An antibody Fv against a bacterial Tudor domain protein

A surface rich in charged and polar side chains poses a hard chemical problem: water already solvates it well, and a binder must replace whatever hydrogen bonds it displaces. The site considered here, on the bacterial hypervirulence associated protein TUDOR domain-containing protein, mixed lysines, an arginine and acidic residues with a few nonpolar side chains across its strands and loops.

Target sequence: MADKEFTAGEEVSWKSHGNNVKGKVEKKITSDTEAAGRTVRASTDEPQYLVRSDKTGKDAVHKPGALRRRGK

Starting Fv: VH: EVKLVESGGGLVKPGGSLKLSCAASGFTFSKYEMSWIRQTPEKRLEWVATIASLSGFAYYPDSVKGRFTISKDNARNTLYLQMSSLRSGDTALYYCTRSAGVYHGLDVWGQGTTVTVSS VL: DVLMTQTPLSLPVSLGDQASISCRSSQSLDDEDFPPQLEWYLQKPGQSPKLLIYKVSSRASGVPDRFSGSGSGTDFTLKISRVEAEDLGVYYCFQDSQLPYTFGSGTKLEIK

Folding the sequences together gives this model.
């Protein structure tokens, strides 16, 4: 499947432990970095996204394929 | 040695402003989520503000939202709390705290700096 | 907002006693993304709070194994198997599972 692309502030959802979590995209990650309490492997060709849960305020990092755009 | 040292507390009148600083040492400051926690004269602990390590997103309880601003200066290893429109209910000992990650609690606390709001 | 209710407010003990402190949340702390974020802190007289337990049951570095945490949902407990003089002070629970983050009101552990 073609990779999705998201922008900061976009409303998204993802699955965690079998549950649907709602939040927002904070940042596109295109190089190796530390985020959400772990080392994140990323590149321009294989980006990841920093997201934030609406309920907890906590960060998570997901590949584009794990995120679903919400609304609109 | 991992260390946090707060400063900038003092006596202010209601409606006044004050900027707190927290000097950090002994760790890679930019890597950590940082928070301000305050302790009231009644010894209750209250969460005041948090700033995320990577995104820089800041979040607050409603009681201080719009009046307080948390910020990080990674080049100076310093956390700030800008306080405005101060009220008597803001009187407290203000602690700078570090989170080792969203899963590990507030593992380092400073000694605190006292803010007293009194007419 | 999640209200954290600690019981008892004061817990008099003799040295060597087992102690148990309860923290109850007004809403479940179970989370879809993360394990429950529930911590215990000890504030000794004249000192800053110190982290004892995080993620409900994980001991922080340097915390003796006589301290244990347990619980889930809305009910959480800190146990001290044999109270020592260095354990006296005020214990606070804290939830950072849901915004806004909130502390319990504290439990004072003191010699009877």
């Amino acid at each position: 499947m073609a990779d999705k692309e998201f922008t900061a502030g976009e409303e998204v959802s993802w699955k965690s432990h079998g549950n649907n979590v709602k939040g927002k995209v904070e940042k596109k990650i295109t190089s190796d970095t530390e985020a959400a309490g772990r080392t994140v492997r990323a590149s321009t060709d294989e980006p990841q996204y920093l997201v934030r849960s609406d309920k907890t305020g906590k960060d998570a990092v997901h590949k584009p394929g794990a995120l679903r755009r919400r609304g609109k | 040695e991992v260390k946090l040292v707060e400063s900038g507390g003092g006596l202010v009148k209601p409606g006044g402003s004050l900027k707190l600083s927290c000097a950090a040492s002994g760790f890679t400051f930019s890597k950590y989520e940082m928070s301000w926690i305050r302790q009231t004269p009644e010894k209750r602990l209250e969460w005041v503000a948090t700033i995320a390590s990577l995104s820089g997103f800041a979040y607050y309880p409603d009681s201080v939202k719009g009046r307080f601003t948390i910020s990080k200066d990674n080049a100076r290893n310093t956390l700030y709390l800008q306080m405005s429109s101060l009220r008597s209910g803001d009187t407290a000992l203000y602690y700078c705290t570090r989170s080792a990650g969203v899963y590990h609690g507030l593992d380092v606390w400073g000694q605190g700096t006292t803010v007293t709001v009194s007419s | 907002d999640v209200l954290m209710t600690q019981t008892p407010l004061s817990l008099p003990v003799s040295l060597g006693d087992q102690a148990s402190i309860s923290c109850r949340s007004s809403q479940s702390l179970d989370d879809e993304d993360f394990p429950p974020q529930l911590e215990w802190y000890l504030q000794k007289p004249g000192q800053s709070p110190k982290l004892l337990i995080y993620k409900v049951s994980s001991r922080a570095s340097g915390v003796p194994d006589r301290f244990s945490g347990s619980g889930s949902g809305t009910d959480f407990t800190l146990k001290i198997s044999r109270v020592e003089a260095e354990d006296l002070g005020v214990y606070y629970c804290f939830q950072d599972s849901q915004l806004p983050y909130t502390f319990g009101s504290g439990t004072k552990l003191e010699i009877k």

HC and LC denote the antibody's heavy and light chains, each numbered sequentially rather than by an antibody scheme. All structures and changes in binding described here were computed, and none was measured. Each design was built on, and compared with, the best design so far.

1. HC L54I + LC Q98N left predicted affinity about the same. In CDR-H2, HC Leu54 had packed against target Ala35 and Leu50; isoleucine kept Leu50 and traded Ala35 for Lys27. In CDR-L3, the shorter LC Asn98 only grazed target Lys55, against which glutamine had rested. The starting design was retained.

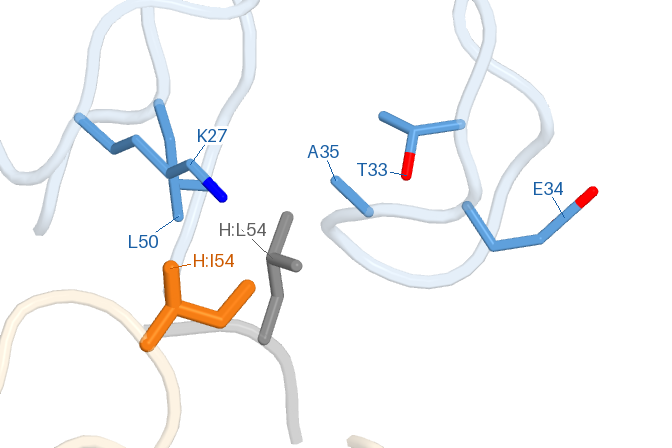
HC L54I, with the old side chain in gray, the new one in orange, and target residues including Lys27, Ala35 and Leu50 in blue. The close-ups each come from a single predicted structure, whose polar contacts are dashed; the text follows the consensus of the predictions, so the two can differ.

2. LC D33N was computed to be neutral. In CDR-L1, Asp33 had hydrogen-bonded to target Trp14 and Ser16 and packed on Val21. The uncharged amide kept the latter two partners but lost Trp14. Elsewhere, LC Asp31 gained a salt bridge with target Lys55 and HC Tyr103 met target Lys58, perhaps offsetting the loss. The substitution was not kept.

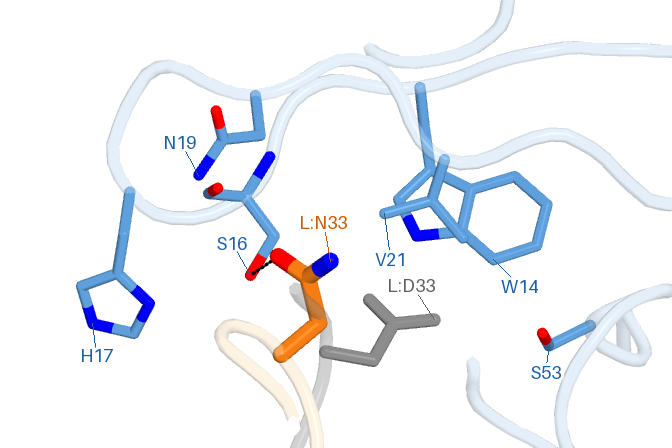
LC D33N beside target Trp14, Ser16 and Val21.

3. HC Y103H made no appreciable difference to predicted affinity. Tyr103, in CDR-H3, had no consistent target contact, whereas histidine lay against target Lys58. That added contact apparently counted for little, and tyrosine stayed.

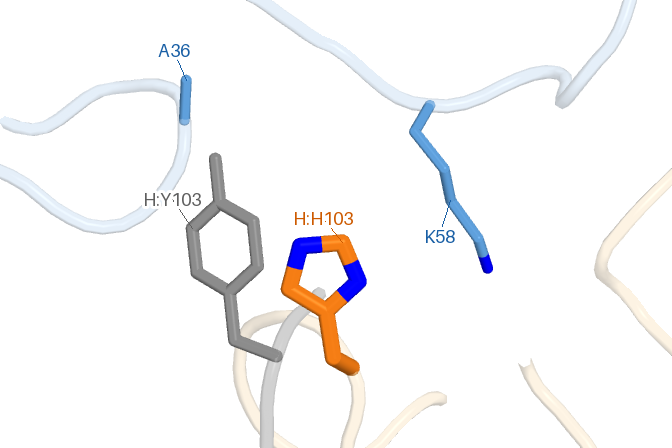
HC Y103H near target Ala36 and Lys58.

4. HC A52L + LC D96T was computed to be unfavorable. HC Ala52 had only brushed target Arg52, but LC Asp96, in CDR-L3, had held target Lys58 through a salt bridge and a backbone hydrogen bond. The variant could not be placed reliably on the target. Threonine's lack of charge was a plausible cause, although crowding by leucine could not be excluded.

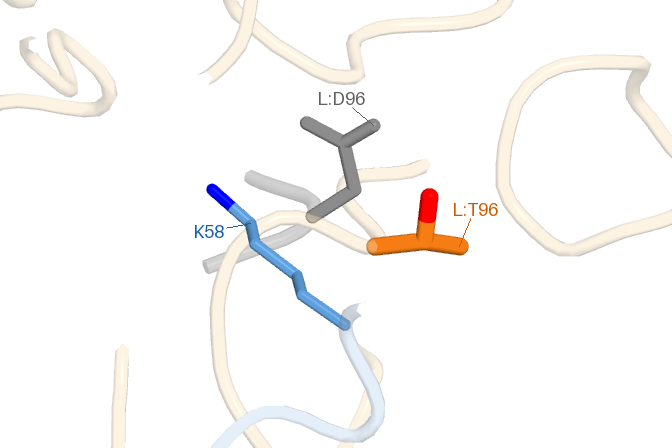
LC D96T with target Lys58.

5. With LC S97Y + L99Q, predicted affinity was lower. LC Ser97 had sat at the fringe of target Lys55 and Thr56, while LC Leu99 had packed on target Gly57 and formed a backbone-to-backbone hydrogen bond with Lys55. No dependable binding geometry emerged. Either the bulky ring or the loss of nonpolar packing might have disturbed the fit of CDR-L3.

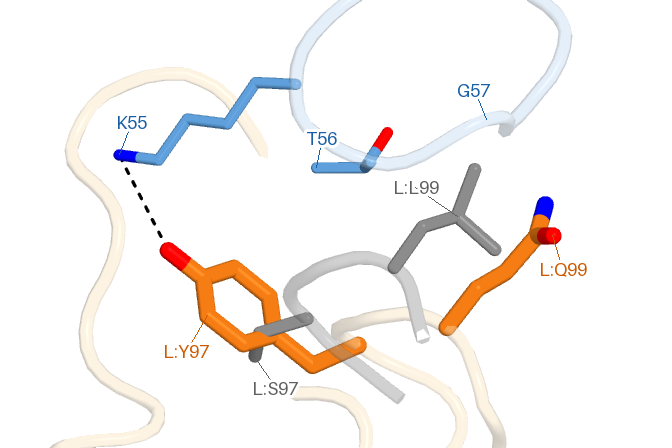
LC S97Y + L99Q alongside target Lys55, Thr56 and Gly57.

6. HC K31R + LC Q98Y also lowered predicted affinity. HC Lys31, in CDR-H1, had scarcely reached target Glu34, and LC Gln98 had packed on target Lys55. The modelled complex was too uncertain to assign new contacts, and the old ones did not explain the decline.

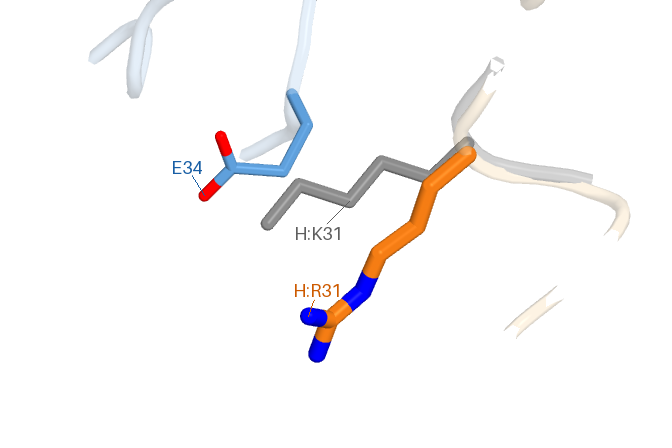
HC K31R near target Glu34, with the variant laid onto the earlier design's pose.

7. HC G101R raised predicted affinity. Glycine at this CDR-H3 position had made no lasting contact, whereas arginine reached target Glu34 and formed a salt bridge. The charge pairing probably outweighed two lost packing contacts, HC Leu54 with target Ala35 and HC Val102 with target Lys58. This became the best design so far.

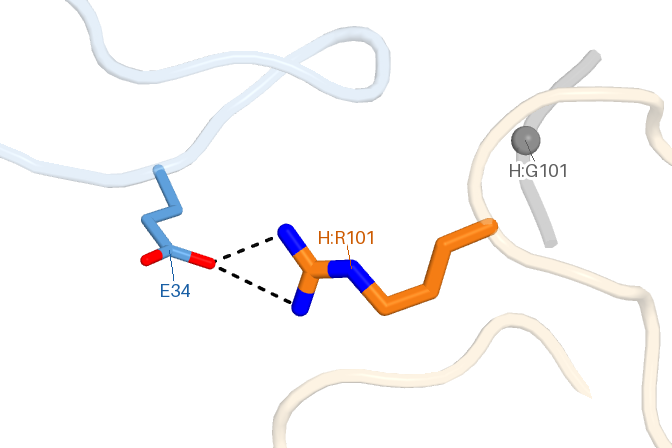
HC G101R with target Glu34.

8. HC S55H was computed to be unfavorable. Ser55, in CDR-H2, had packed against target Glu26 and hydrogen-bonded to it. Histidine still packed there but bonded to the glutamate's backbone instead, and HC Tyr59 lost a hydrogen bond to target Arg52. The small hydroxyl seemed to fit better than a ring, so serine remained.

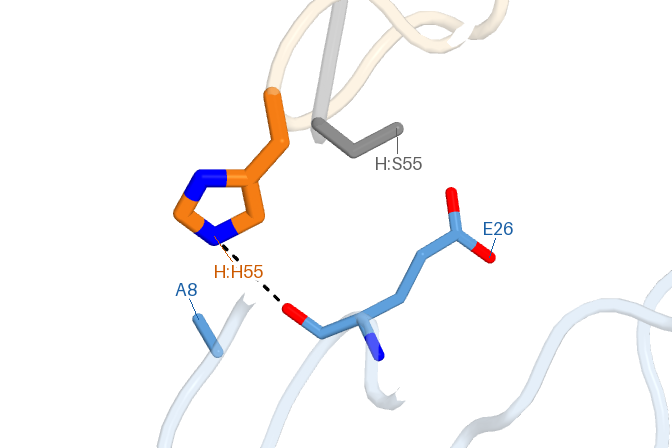
HC S55H near target Ala8 and Glu26, with the old binder laid onto the new pose.

9. For LC D33E, predicted affinity was higher. In the best design so far, Asp33 had only packed on target Val21. Glutamate kept that contact and added a backbone hydrogen bond with target Ser16. Since asparagine had been neutral earlier, length may have mattered more than charge, with the extra methylene letting the loop settle differently. Glu33 was carried forward.

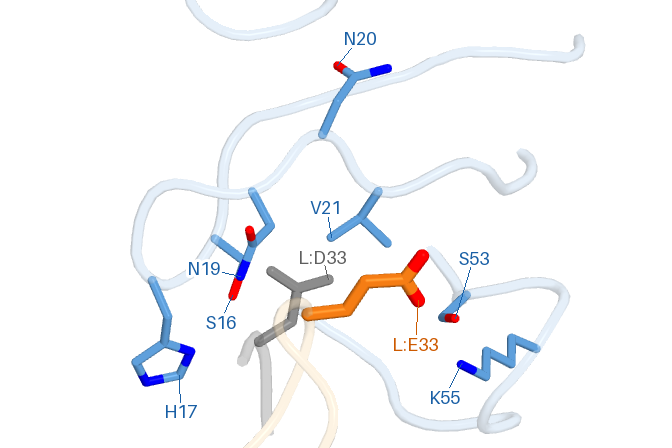
LC D33E among target Ser16, Asn19 and Val21.

10. LC Q98K gave lower predicted affinity. Glutamine had packed on target Lys55, but lysine made only glancing contact with Lys55 and Thr56. Weaker contact alone was a doubtful explanation, since asparagine had done likewise in a neutral pair. Repulsion between the two lysines was more plausible, and glutamine stayed.

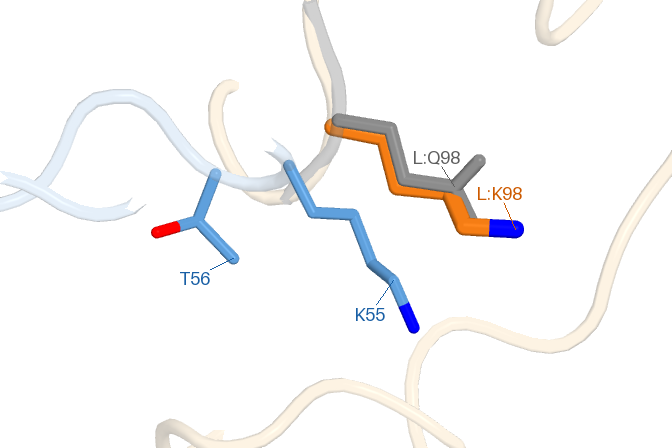
LC Q98K next to target Lys55 and Thr56.

11. HC Y59F was computed to be favorable. Tyr59, in CDR-H2, had hydrogen-bonded to target Glu26 and Arg52 while packing on Arg52. Phenylalanine kept only the packing, and HC Phe57 joined it against the arginine, while LC Glu32 lost contact with target Asn19. The hydroxyl's bonds may not have repaid the cost of removing it from water. Phe59 entered the best design so far.

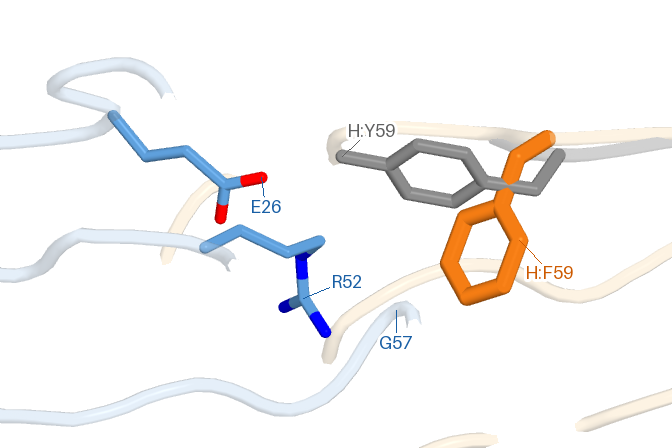
HC Y59F with target Glu26, Arg52 and Gly57.

12. After LC Y101H, predicted affinity was far lower. Tyr101, in CDR-L3, had hydrogen-bonded to the backbone of target Thr56, and the histidine variant yielded no trustworthy complex. The shorter side chain probably could not span that distance or fill the same space. Unlike HC Tyr59, this tyrosine appeared hard to replace.

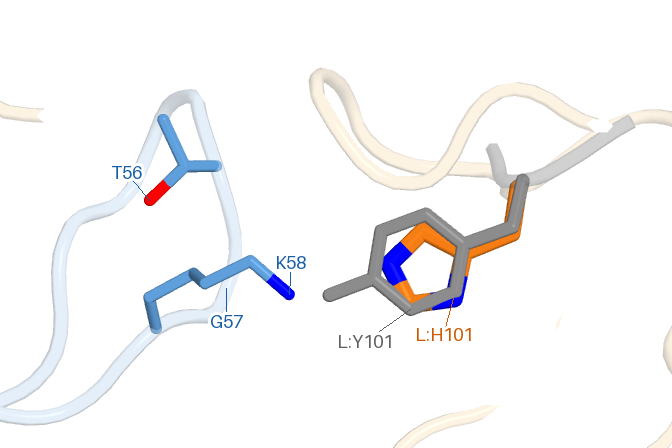
LC Y101H beside target Thr56, Gly57 and Lys58.

13. LC E32V + F34R produced higher predicted affinity. In CDR-L1, Glu32 had hardly reached target His17 and Asn19, and Phe34 by then had no stable contact. Val32 packed on Asn19 and made backbone hydrogen bonds with target Ser16 and His17. Arg34 packed on target Lys58 and bonded to the backbone of Asp59. LC Glu33 also gained a hydrogen bond to target Trp14, although HC Phe57 left target Arg52 and HC Arg101 lost its salt bridge. Better seating of CDR-L1 was the likely benefit, but neither substitution could be credited alone. Both were kept.

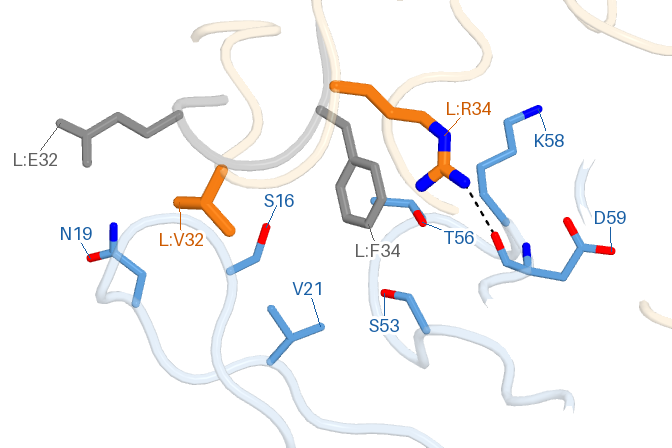
LC E32V + F34R with target Ser16, Asn19, Lys58 and Asp59.

14. HC L54I + LC Q98W left predicted affinity essentially unchanged. HC Leu54 had been packing on target Lys27 and Leu50; isoleucine again held Leu50, this time exchanging Lys27 for Ala35. LC Trp98 covered target Thr56 as well as glutamine's partner Lys55, and LC Leu99 gained packing on that lysine. Neither substitution was adopted.

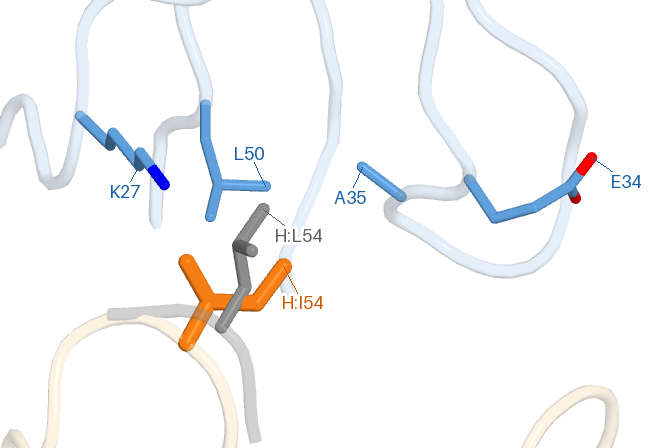
HC L54I near target Lys27, Ala35 and Leu50.

15. LC Q98W alone was computed to be neutral. The indole again extended glutamine's contact with target Lys55 to Thr56, LC Leu99 packed on Lys55, and HC Arg101 regained its salt bridge with target Glu34. The contacts did not explain the lack of gain. Together with the previous design, this suggested that HC L54I was also roughly neutral. Glutamine was retained.

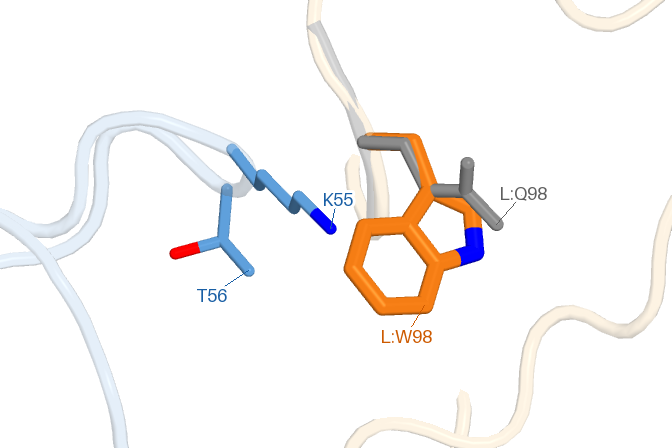
LC Q98W against target Lys55 and Thr56.

16. LC D96N + S97D was computed to be unfavorable. Asn96 kept the backbone hydrogen bond with target Lys58 but replaced aspartate's salt bridge and packing with an ordinary hydrogen bond. Asp97, like serine, stayed at the margin of target Lys55 and Thr56. LC Val32 lost target Asn19, and LC Glu33 lost target Trp14 and Val21. Gains elsewhere, including bonds from HC Arg101 to target Glu34 and from LC Tyr101 to Lys58, did not compensate. Removing the charge at LC 96 was a likely cause, though it was never tested alone.

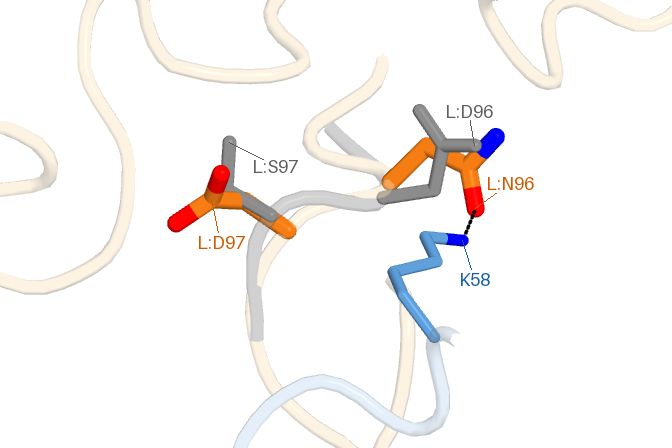
LC D96N + S97D with target Lys58.

Design 13 was the best overall, combining HC Y59F + G101R with LC E32V + D33E + F34R. Its modelled interface was confident, and its predicted affinity was far higher than that of the starting Fv.

Final Fv: VH: EVKLVESGGGLVKPGGSLKLSCAASGFTFSKYEMSWIRQTPEKRLEWVATIASLSGFAFYPDSVKGRFTISKDNARNTLYLQMSSLRSGDTALYYCTRSARVYHGLDVWGQGTTVTVSS VL: DVLMTQTPLSLPVSLGDQASISCRSSQSLDDVERPPQLEWYLQKPGQSPKLLIYKVSSRASGVPDRFSGSGSGTDFTLKISRVEAEDLGVYYCFQDSQLPYTFGSGTKLEIK

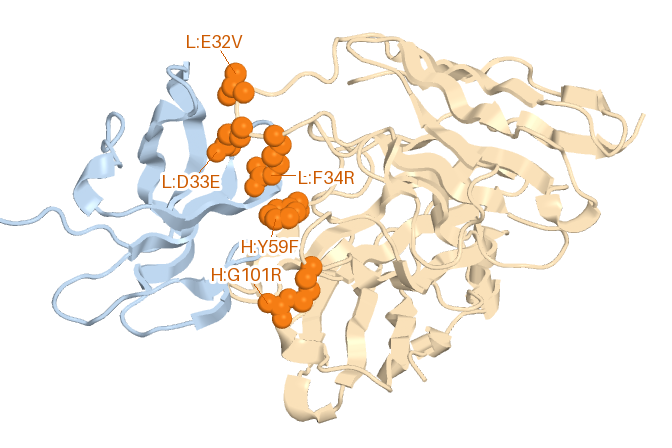
The final complex, with the target in pale blue, the binder in pale orange, and side chains that differ from the start as orange spheres.

The predictions favored a light chain closely fitted to the target's Lys55 to Asp59 segment. In CDR-L3, that meant an acidic LC Asp96 for target Lys58, a nonpolar LC Leu99 against Thr56 and Gly57, and LC Tyr101 reaching the Thr56 backbone. In CDR-L1, they favored the longer LC Glu33 near target Trp14, Ser16 and Val21, flanked by the pair Val32 and Arg34.

On the heavy chain, the models favored an aliphatic residue at HC 54 against target Leu50, a small hydroxyl at HC 55 for target Glu26, and phenylalanine at HC 59 against target Arg52. Arginine at HC 101 was also favored, although its salt bridge with target Glu34 came and went and was absent from the final model.

The predictions argued against histidine at LC 101 or HC 55 and a positive charge at LC 98. Less certainly, because the substitutions came in pairs, they argued against neutralizing LC Asp96 or altering LC Ser97 and Leu99 together. Added contact alone, as with tryptophan at LC 98, brought no computed advantage.